The target is the type I-E CRISPR-associated protein Cse2/CasB from Corynebacterium.

Target sequence: MTDSSRPLWESRLGYILAQRDKAHTNPAPWRKTRAALRKGNSPHTEHWAYPEVLPYADPTFSDEQKTILIRLFALVAEFDGITQYRATEPSRHRSFGQWAFHVSSALAKAKNESFTPNPDELDAVGQRLQFLHSLDGEEALANVSRIMQLASGLPGPVPAIDFYELFRTFLYWGKGFTPASQQVRRRILRDYFSAFSTPKTESTND

Starting nanobody, numbered sequentially along the chain: DVQLQESGGGLVQAGGSLRLSCAASGSISRFEAMGWWRQAPGKEREFVARIVNGKTTELADSVKGRFTISIDSAENTLALQMNRLKPEDTAVYYCFAARPRLYWGQGTQVTVSS

Structure prediction before any mutation:
Amino acid sequence: MTDSSRPLWESRLGYILAQRDKAHTNPAPWRKTRAALRKGNSPHTEHWAYPEVLPYADPTFSDEQKTILIRLFALVAEFDGITQYRATEPSRHRSFGQWAFHVSSALAKAKNESFTPNPDELDAVGQRLQFLHSLDGEEALANVSRIMQLASGLPGPVPAIDFYELFRTFLYWGKGFTPASQQVRRRILRDYFSAFSTPKTESTND
Amino acid sequence: DVQLQESGGGLVQAGGSLRLSCAASGSISRFEAMGWWRQAPGKEREFVARIVNGKTTELADSVKGRFTISIDSAENTLALQMNRLKPEDTAVYYCFAARPRLYWGQGTQVTVSS
């Protein structure tokens, strides 16, 4: 049950990311898949995404986790200009908080400024993160979407995101009542501020 | 390319039973999931049942205790046994298979008369 215990959503995500990567040479399959997945952005249209996503939900997922899965694939489809992070070493990863730091850094660089996270004066990214931990999963993902919009507007290279880490973070967001859920929620802001203090993350992952 | 063909649909009285089958052109042991969704007139398509990795079954709450899903590897078919049918089970039933590309059958009509 080692690698065979991999969640179905992980296998599906890999397939979708590969289809996105091929879109520059074979765009029609991606356009079709993208249109269907993007319907998952809203409660009003999400049912159009059900056949494309729910066959890959883990059998143990709650209704809330199924909804989050739909929202997550909608983000993958909506922001197809944000590439998947590929570590140069197997032990390296990029958490959502670390990715958000790189977005803030890139926004500042576009203004010819350096970036140091300052809790007393947050940039647009930091403003969206500061209360993320107190939001339910759907509200949190709406804020993630806005950060992805900021990233997509960069005049230069858009920092690559680890979509697998994004999925793990929000599929297990929980309600904030258990220590595990609280830990997942708090890690984002901690990683965002500590990424400035951890040179190995900045020097090796970009 | 995989094709799925449903069979076994038809008209049945309330309280009766019906068995749906889904034949696949490729080996079904290679699919990560197989199952059934249904669509009633004027309603959106809804989940009925699935088998994950050929072993773990899940059924919608509305059909638990009445429907059973199974795979016959020797016949390369997926089956849905439907017992104690109700008029609300009336729908077109679609077989699906995932690997991780998603395949759907054309559907088979099930009609339950009161």

All structures and effects described here come from computation, and none has been measured experimentally.

The first variant changes proline 100 to glycine in the binder's CDR3, and predicted binding is stronger. Proline rests against the target's helical Ser11 and Tyr15. Glycine gives up that packing but keeps the backbone hydrogen bonds to target Arg12 and Tyr56, and the backbone of binder Arg101 now bonds to Tyr56 too. A more flexible loop probably presents its main chain better. This variant becomes the reference, the design to beat.

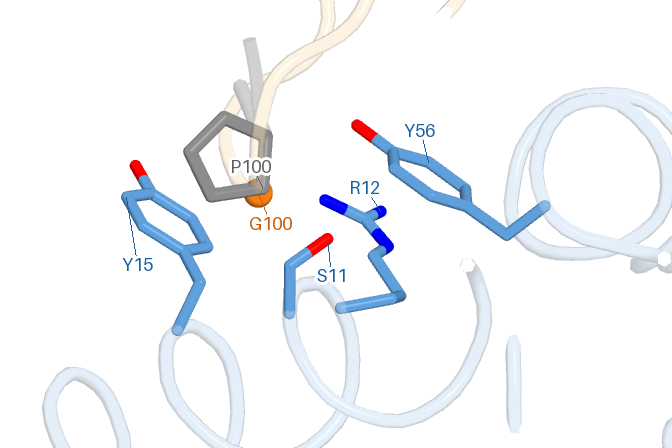
Proline 100 to glycine, with the old side chain gray, the new residue orange, and target Ser11, Arg12, Tyr15 and Tyr56 blue. The close-ups each come from a single predicted structure, whose polar contacts are dashed; the text goes by what most predictions agree on, which may be fewer bonds.

Mutating phenylalanine 96 to isoleucine, at the base of CDR3, leaves predicted binding about the same. Either side chain lies against target Pro55, suggesting that this contact needs hydrophobic surface but not necessarily a ring. The reference keeps Phe96.

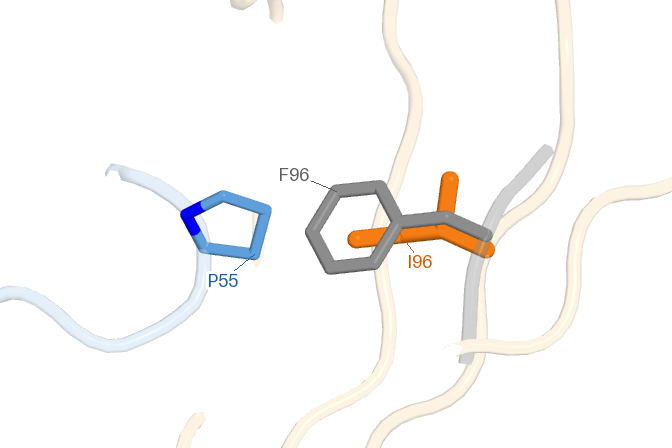
Phenylalanine 96 to isoleucine, beside target Pro55.

Glycine 100 to histidine with arginine 101 to glycine gives a large predicted loss. In the reference, these CDR3 residues together bond to target Arg12 and Tyr56 and cover Tyr15, whereas the variant cannot be placed reliably on the target. Histidine may crowd the turn, or glycine may leave Tyr15 uncovered.

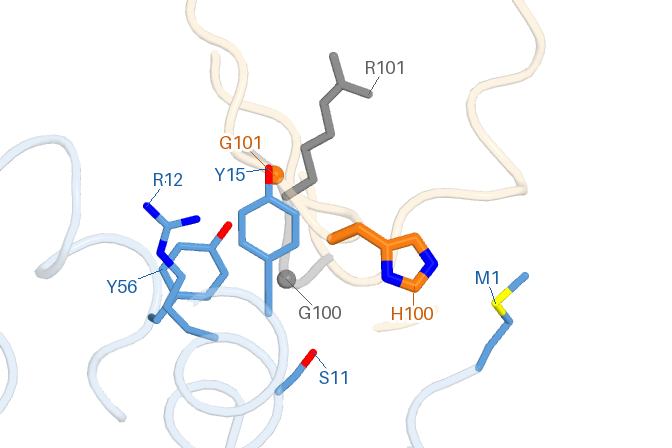
Glycine 100 to histidine and arginine 101 to glycine, with target Ser11, Arg12, Tyr15 and Tyr56.

At the same positions, glycine 100 to tyrosine with arginine 101 to glutamine comes out far behind in the prediction. No trustworthy complex remains in which to trace the old contacts. Both this pair and the previous one put a ring at 100, which hints at limited room, although the mutations at 101 could also be responsible.

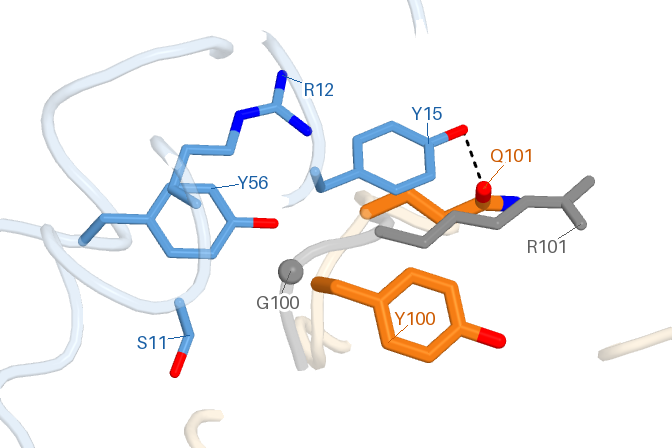
Glycine 100 to tyrosine and arginine 101 to glutamine, with target Ser11, Arg12, Tyr15 and Tyr56.

With arginine 99 to glutamine and arginine 101 to isoleucine, both in CDR3, predicted binding is weaker. Arg99 only grazes target Tyr56, while Gln99 makes a backbone hydrogen bond to it. Ile101 preserves both the packing against target Tyr15 and the backbone bond to Tyr56. The contacts do not explain the loss, and both arginines stay in the reference.

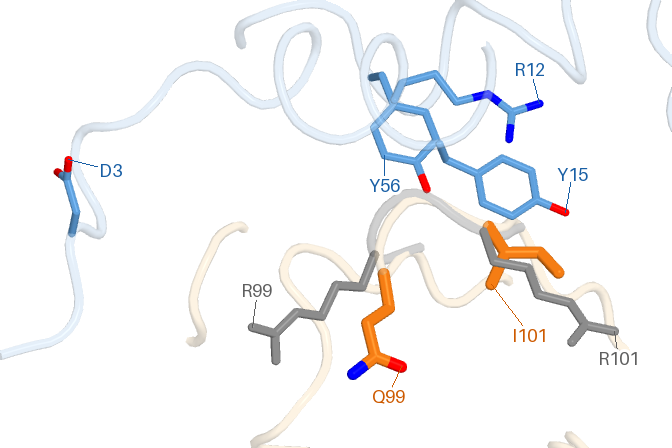
Arginine 99 to glutamine and arginine 101 to isoleucine, near target Asp3, Arg12, Tyr15 and Tyr56.

Combining arginine 30 to tyrosine in CDR1 with arginine 50 to phenylalanine in CDR2 makes predicted binding much weaker, with no dependable binding mode. Arg30 has no persistent partner, but Arg50 hydrogen-bonds to the backbone of target Pro55 and Ala57. Phenylalanine's side chain cannot donate such bonds, so position 50 is the likelier cause, though this pair cannot establish that.

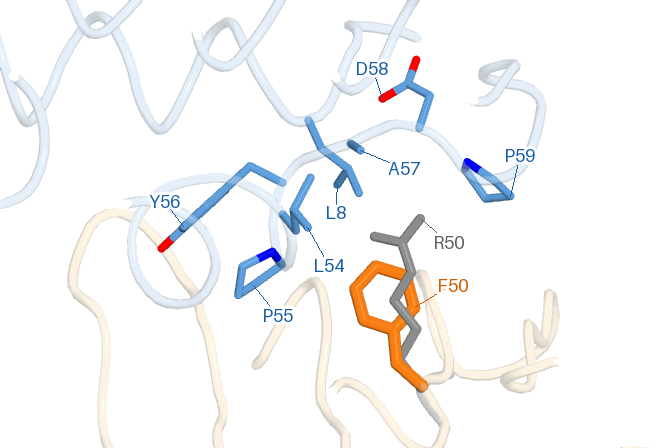
Arginine 50 to phenylalanine, with the variant laid onto the earlier design's pose, near target Leu8 and Leu54 through Pro59.

Changing glycine 100 to proline and arginine 101 to alanine produces a predicted loss. Proline regains its packing against target Ser11 and Tyr15 and keeps its backbone bonds. Ala101 still touches Tyr15, but the backbone bond from 101 to target Tyr56 disappears. This mirrors the first variant and suggests that proline at 100 holds its neighbor's main chain in a less useful position.

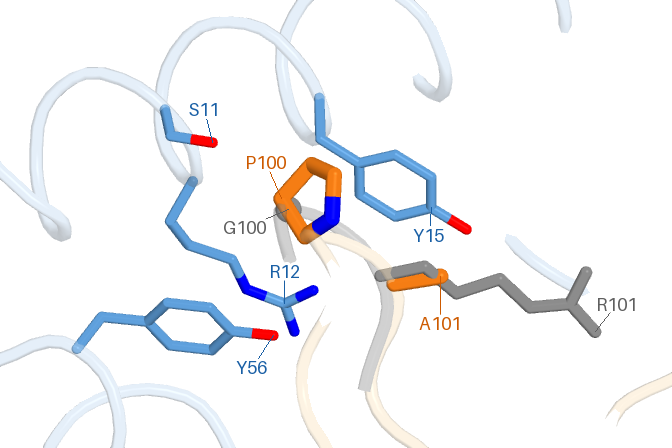
Glycine 100 to proline and arginine 101 to alanine, with target Ser11, Arg12, Tyr15 and Tyr56.

On its own, arginine 30 to phenylalanine comes out level with the reference in the prediction and is not kept. Neither residue at this CDR1 position engages the target consistently. Since a ring is tolerated here, the earlier loss with Tyr30 and Phe50 points more firmly to position 50.

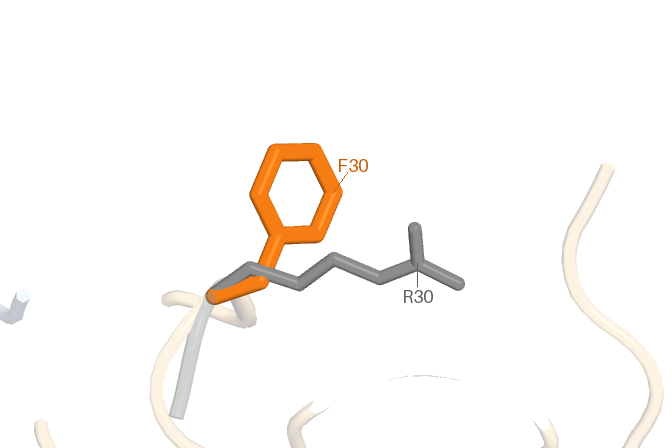
Arginine 30 to phenylalanine, with no target residue close enough to draw.

Valine 52 to isoleucine in CDR2, together with arginine 101 to proline in CDR3, brings a predicted gain. Ile52 meets target Leu8 and Pro59 as valine does, and Pro101 retains the Tyr15 packing and the backbone bond to Tyr56. Isoleucine may fill its hydrophobic patch more fully, and proline may steady the turn, but their contributions cannot be separated. Both enter the reference.

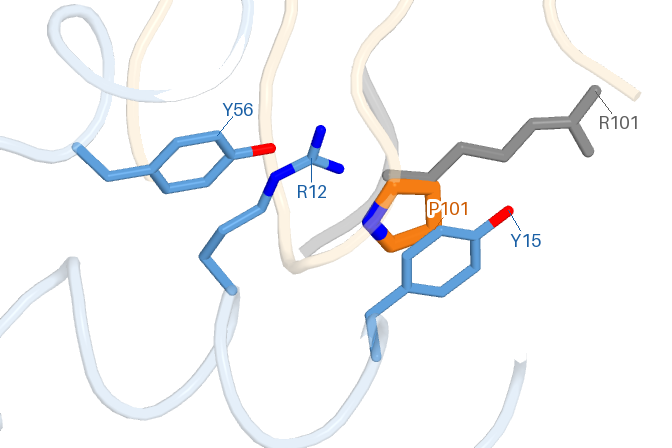
Arginine 101 to proline, with target Arg12, Tyr15 and Tyr56.

Mutating glutamate 58 to tyrosine in CDR2 weakens predicted binding sharply. Glu58 lies against target Pro59 in the reference, and in the starting design it forms a salt bridge with target Lys66. With tyrosine, the binder's placement becomes uncertain. The ring may be too bulky beside this target loop, or the negative charge may matter.

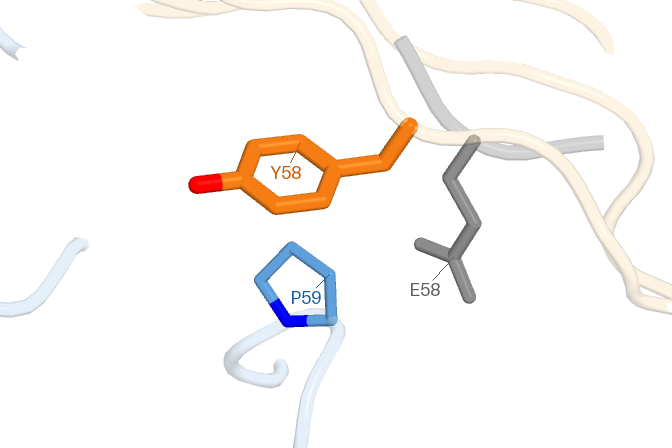
Glutamate 58 to tyrosine, beside target Pro59.

The variant carrying asparagine 53 to aspartate in CDR2 and leucine 102 to arginine in CDR3 falls far behind in the prediction and yields no reliable complex. In the reference, Asn53 touches target Ser4, and Leu102 nestles against target Glu52, Pro55 and Tyr56. Arginine might seem a good partner for Glu52, but it would also bring a charge against two largely nonpolar rings. That is a plausible cost, although the new aspartate could contribute.

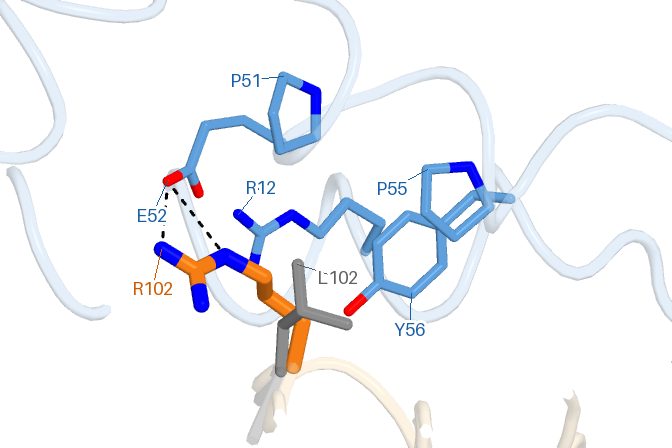
Leucine 102 to arginine, among target Arg12, Pro51, Glu52, Pro55 and Tyr56.

Arginine 50 to phenylalanine, now alone, causes a large predicted loss. The side chain that bonds to the backbone of target Pro55 and Ala57 is gone, and the binder again finds no convincing position. Carbonyls near the end of a helix often lack partners within their own chain, which probably explains why a long, positively charged donor suits this site.

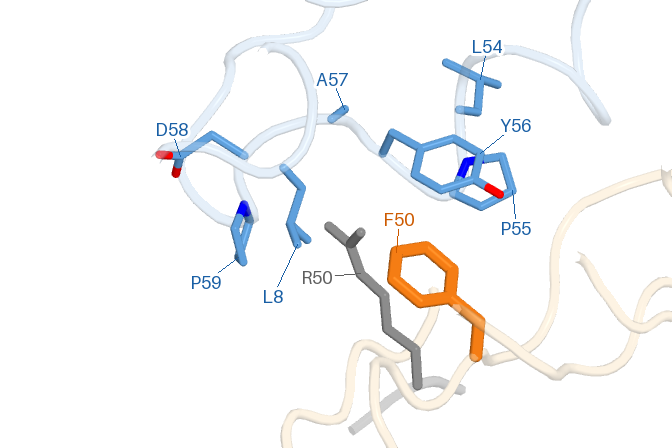
Arginine 50 to phenylalanine, with target Leu8 and Leu54 through Pro59.

With arginine 99 to asparagine and glycine 100 to proline, predicted binding is much weaker. Asn99 loses arginine's faint contacts with target Ser11 and Tyr56. Pro100 packs against Ser11 and Tyr15 and still bonds to Tyr56, but no longer to Arg12. The binder also loses the hydrogen bonds from the Pro101 backbone to Tyr56 and from framework Glu44 to target His47. Consecutive prolines may stiffen CDR3 into a shape that shifts the wider interface, though Asn99 may share the blame.

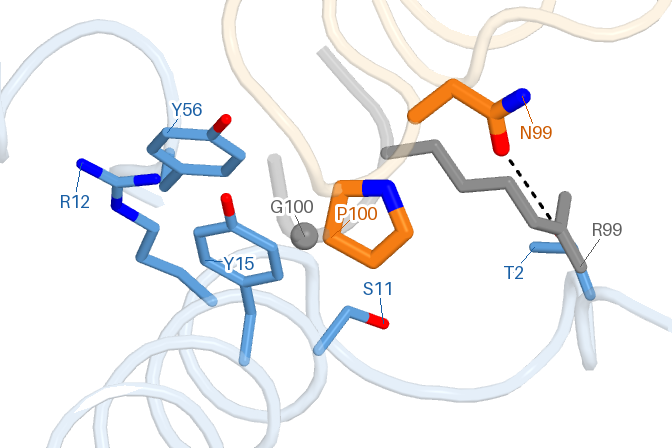
Arginine 99 to asparagine and glycine 100 to proline, with target Ser11, Arg12, Tyr15 and Tyr56.

Pairing glutamate 32 to phenylalanine in CDR1 with isoleucine 52 to tyrosine in CDR2 leaves the variant far behind in the prediction. Both original residues touch target Leu8, with Glu32 also hydrogen-bonding to Ser11 and Ile52 reaching Pro59. The variant's arrangement on the target is too uncertain to interpret. Two rings may overfill the space around Leu8, and a phenylalanine side chain cannot replace the bond to Ser11.

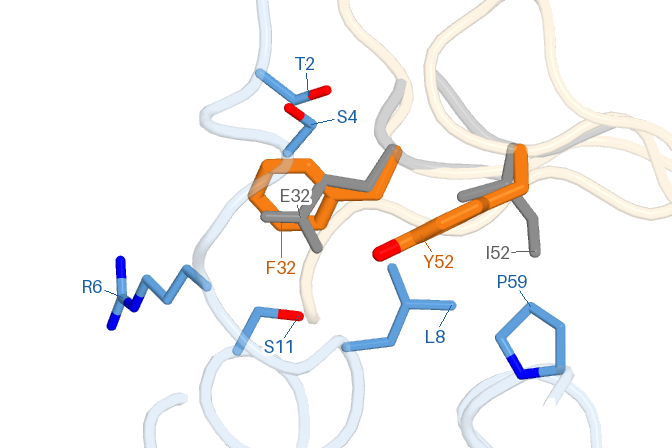
Glutamate 32 to phenylalanine and isoleucine 52 to tyrosine, near target Arg6, Leu8, Ser11 and Pro59.

Glutamate 32 to glutamine with arginine 99 to glycine comes out ahead in the prediction. Gln32 keeps the contacts with target Leu8 and Ser11 and adds a hydrogen bond to the backbone of Arg6, plausibly because an amide can donate where a carboxylate only accepts. Gly99 trades arginine's glancing contacts for a backbone bond to target Tyr56. Gln99 makes such a bond in a losing variant, so that bond alone does not guarantee a gain. Neither mutation is tested separately, and both are carried forward.

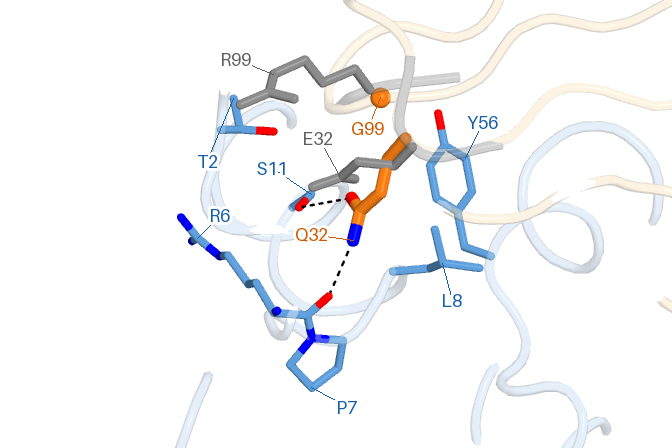
Glutamate 32 to glutamine and arginine 99 to glycine, with target Arg6, Leu8, Ser11 and Tyr56.

That variant is the best overall, with predicted binding far stronger than at the start and a confidently modelled interface. It carries glutamate 32 to glutamine, valine 52 to isoleucine, arginine 99 to glycine, proline 100 to glycine and arginine 101 to proline.

Final sequence: DVQLQESGGGLVQAGGSLRLSCAASGSISRFQAMGWWRQAPGKEREFVARIINGKTTELADSVKGRFTISIDSAENTLALQMNRLKPEDTAVYYCFAAGGPLYWGQGTQVTVSS

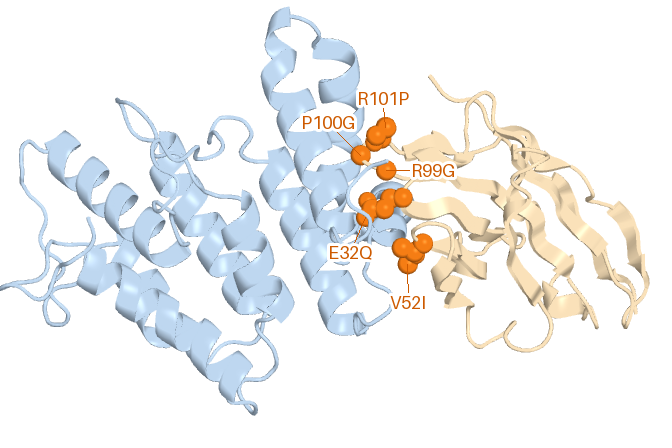
The final complex, with the target pale blue, the binder pale orange and the side chains that differ from the start as orange spheres.

Against this target, the predictions favor a CDR3 that offers its backbone to target Arg12 and Tyr56. Glycines at 99 and 100 followed by Pro101, which covers target Tyr15, do this best, and the evidence is clearest for Gly100. Nonpolar binder residues cover the target's helical stretch from Tyr50 to Tyr56: Ala98, Leu102, phenylalanine or isoleucine at 96, and framework Trp37 and Trp104, although Ala98 and the tryptophans are never varied.

Elsewhere in the binder, the predictions favor Arg50 as a donor to the target backbone, an aliphatic residue at 52 between target Leu8 and Pro59, a hydrogen-bonding residue such as glutamine at 32, and glutamate at 58. They argue against proline at 100, phenylalanine at 50 and tyrosine at 58. From paired mutations only, they also discourage aromatic rings at 32, 52 and 100, and new charges at 53 and 102.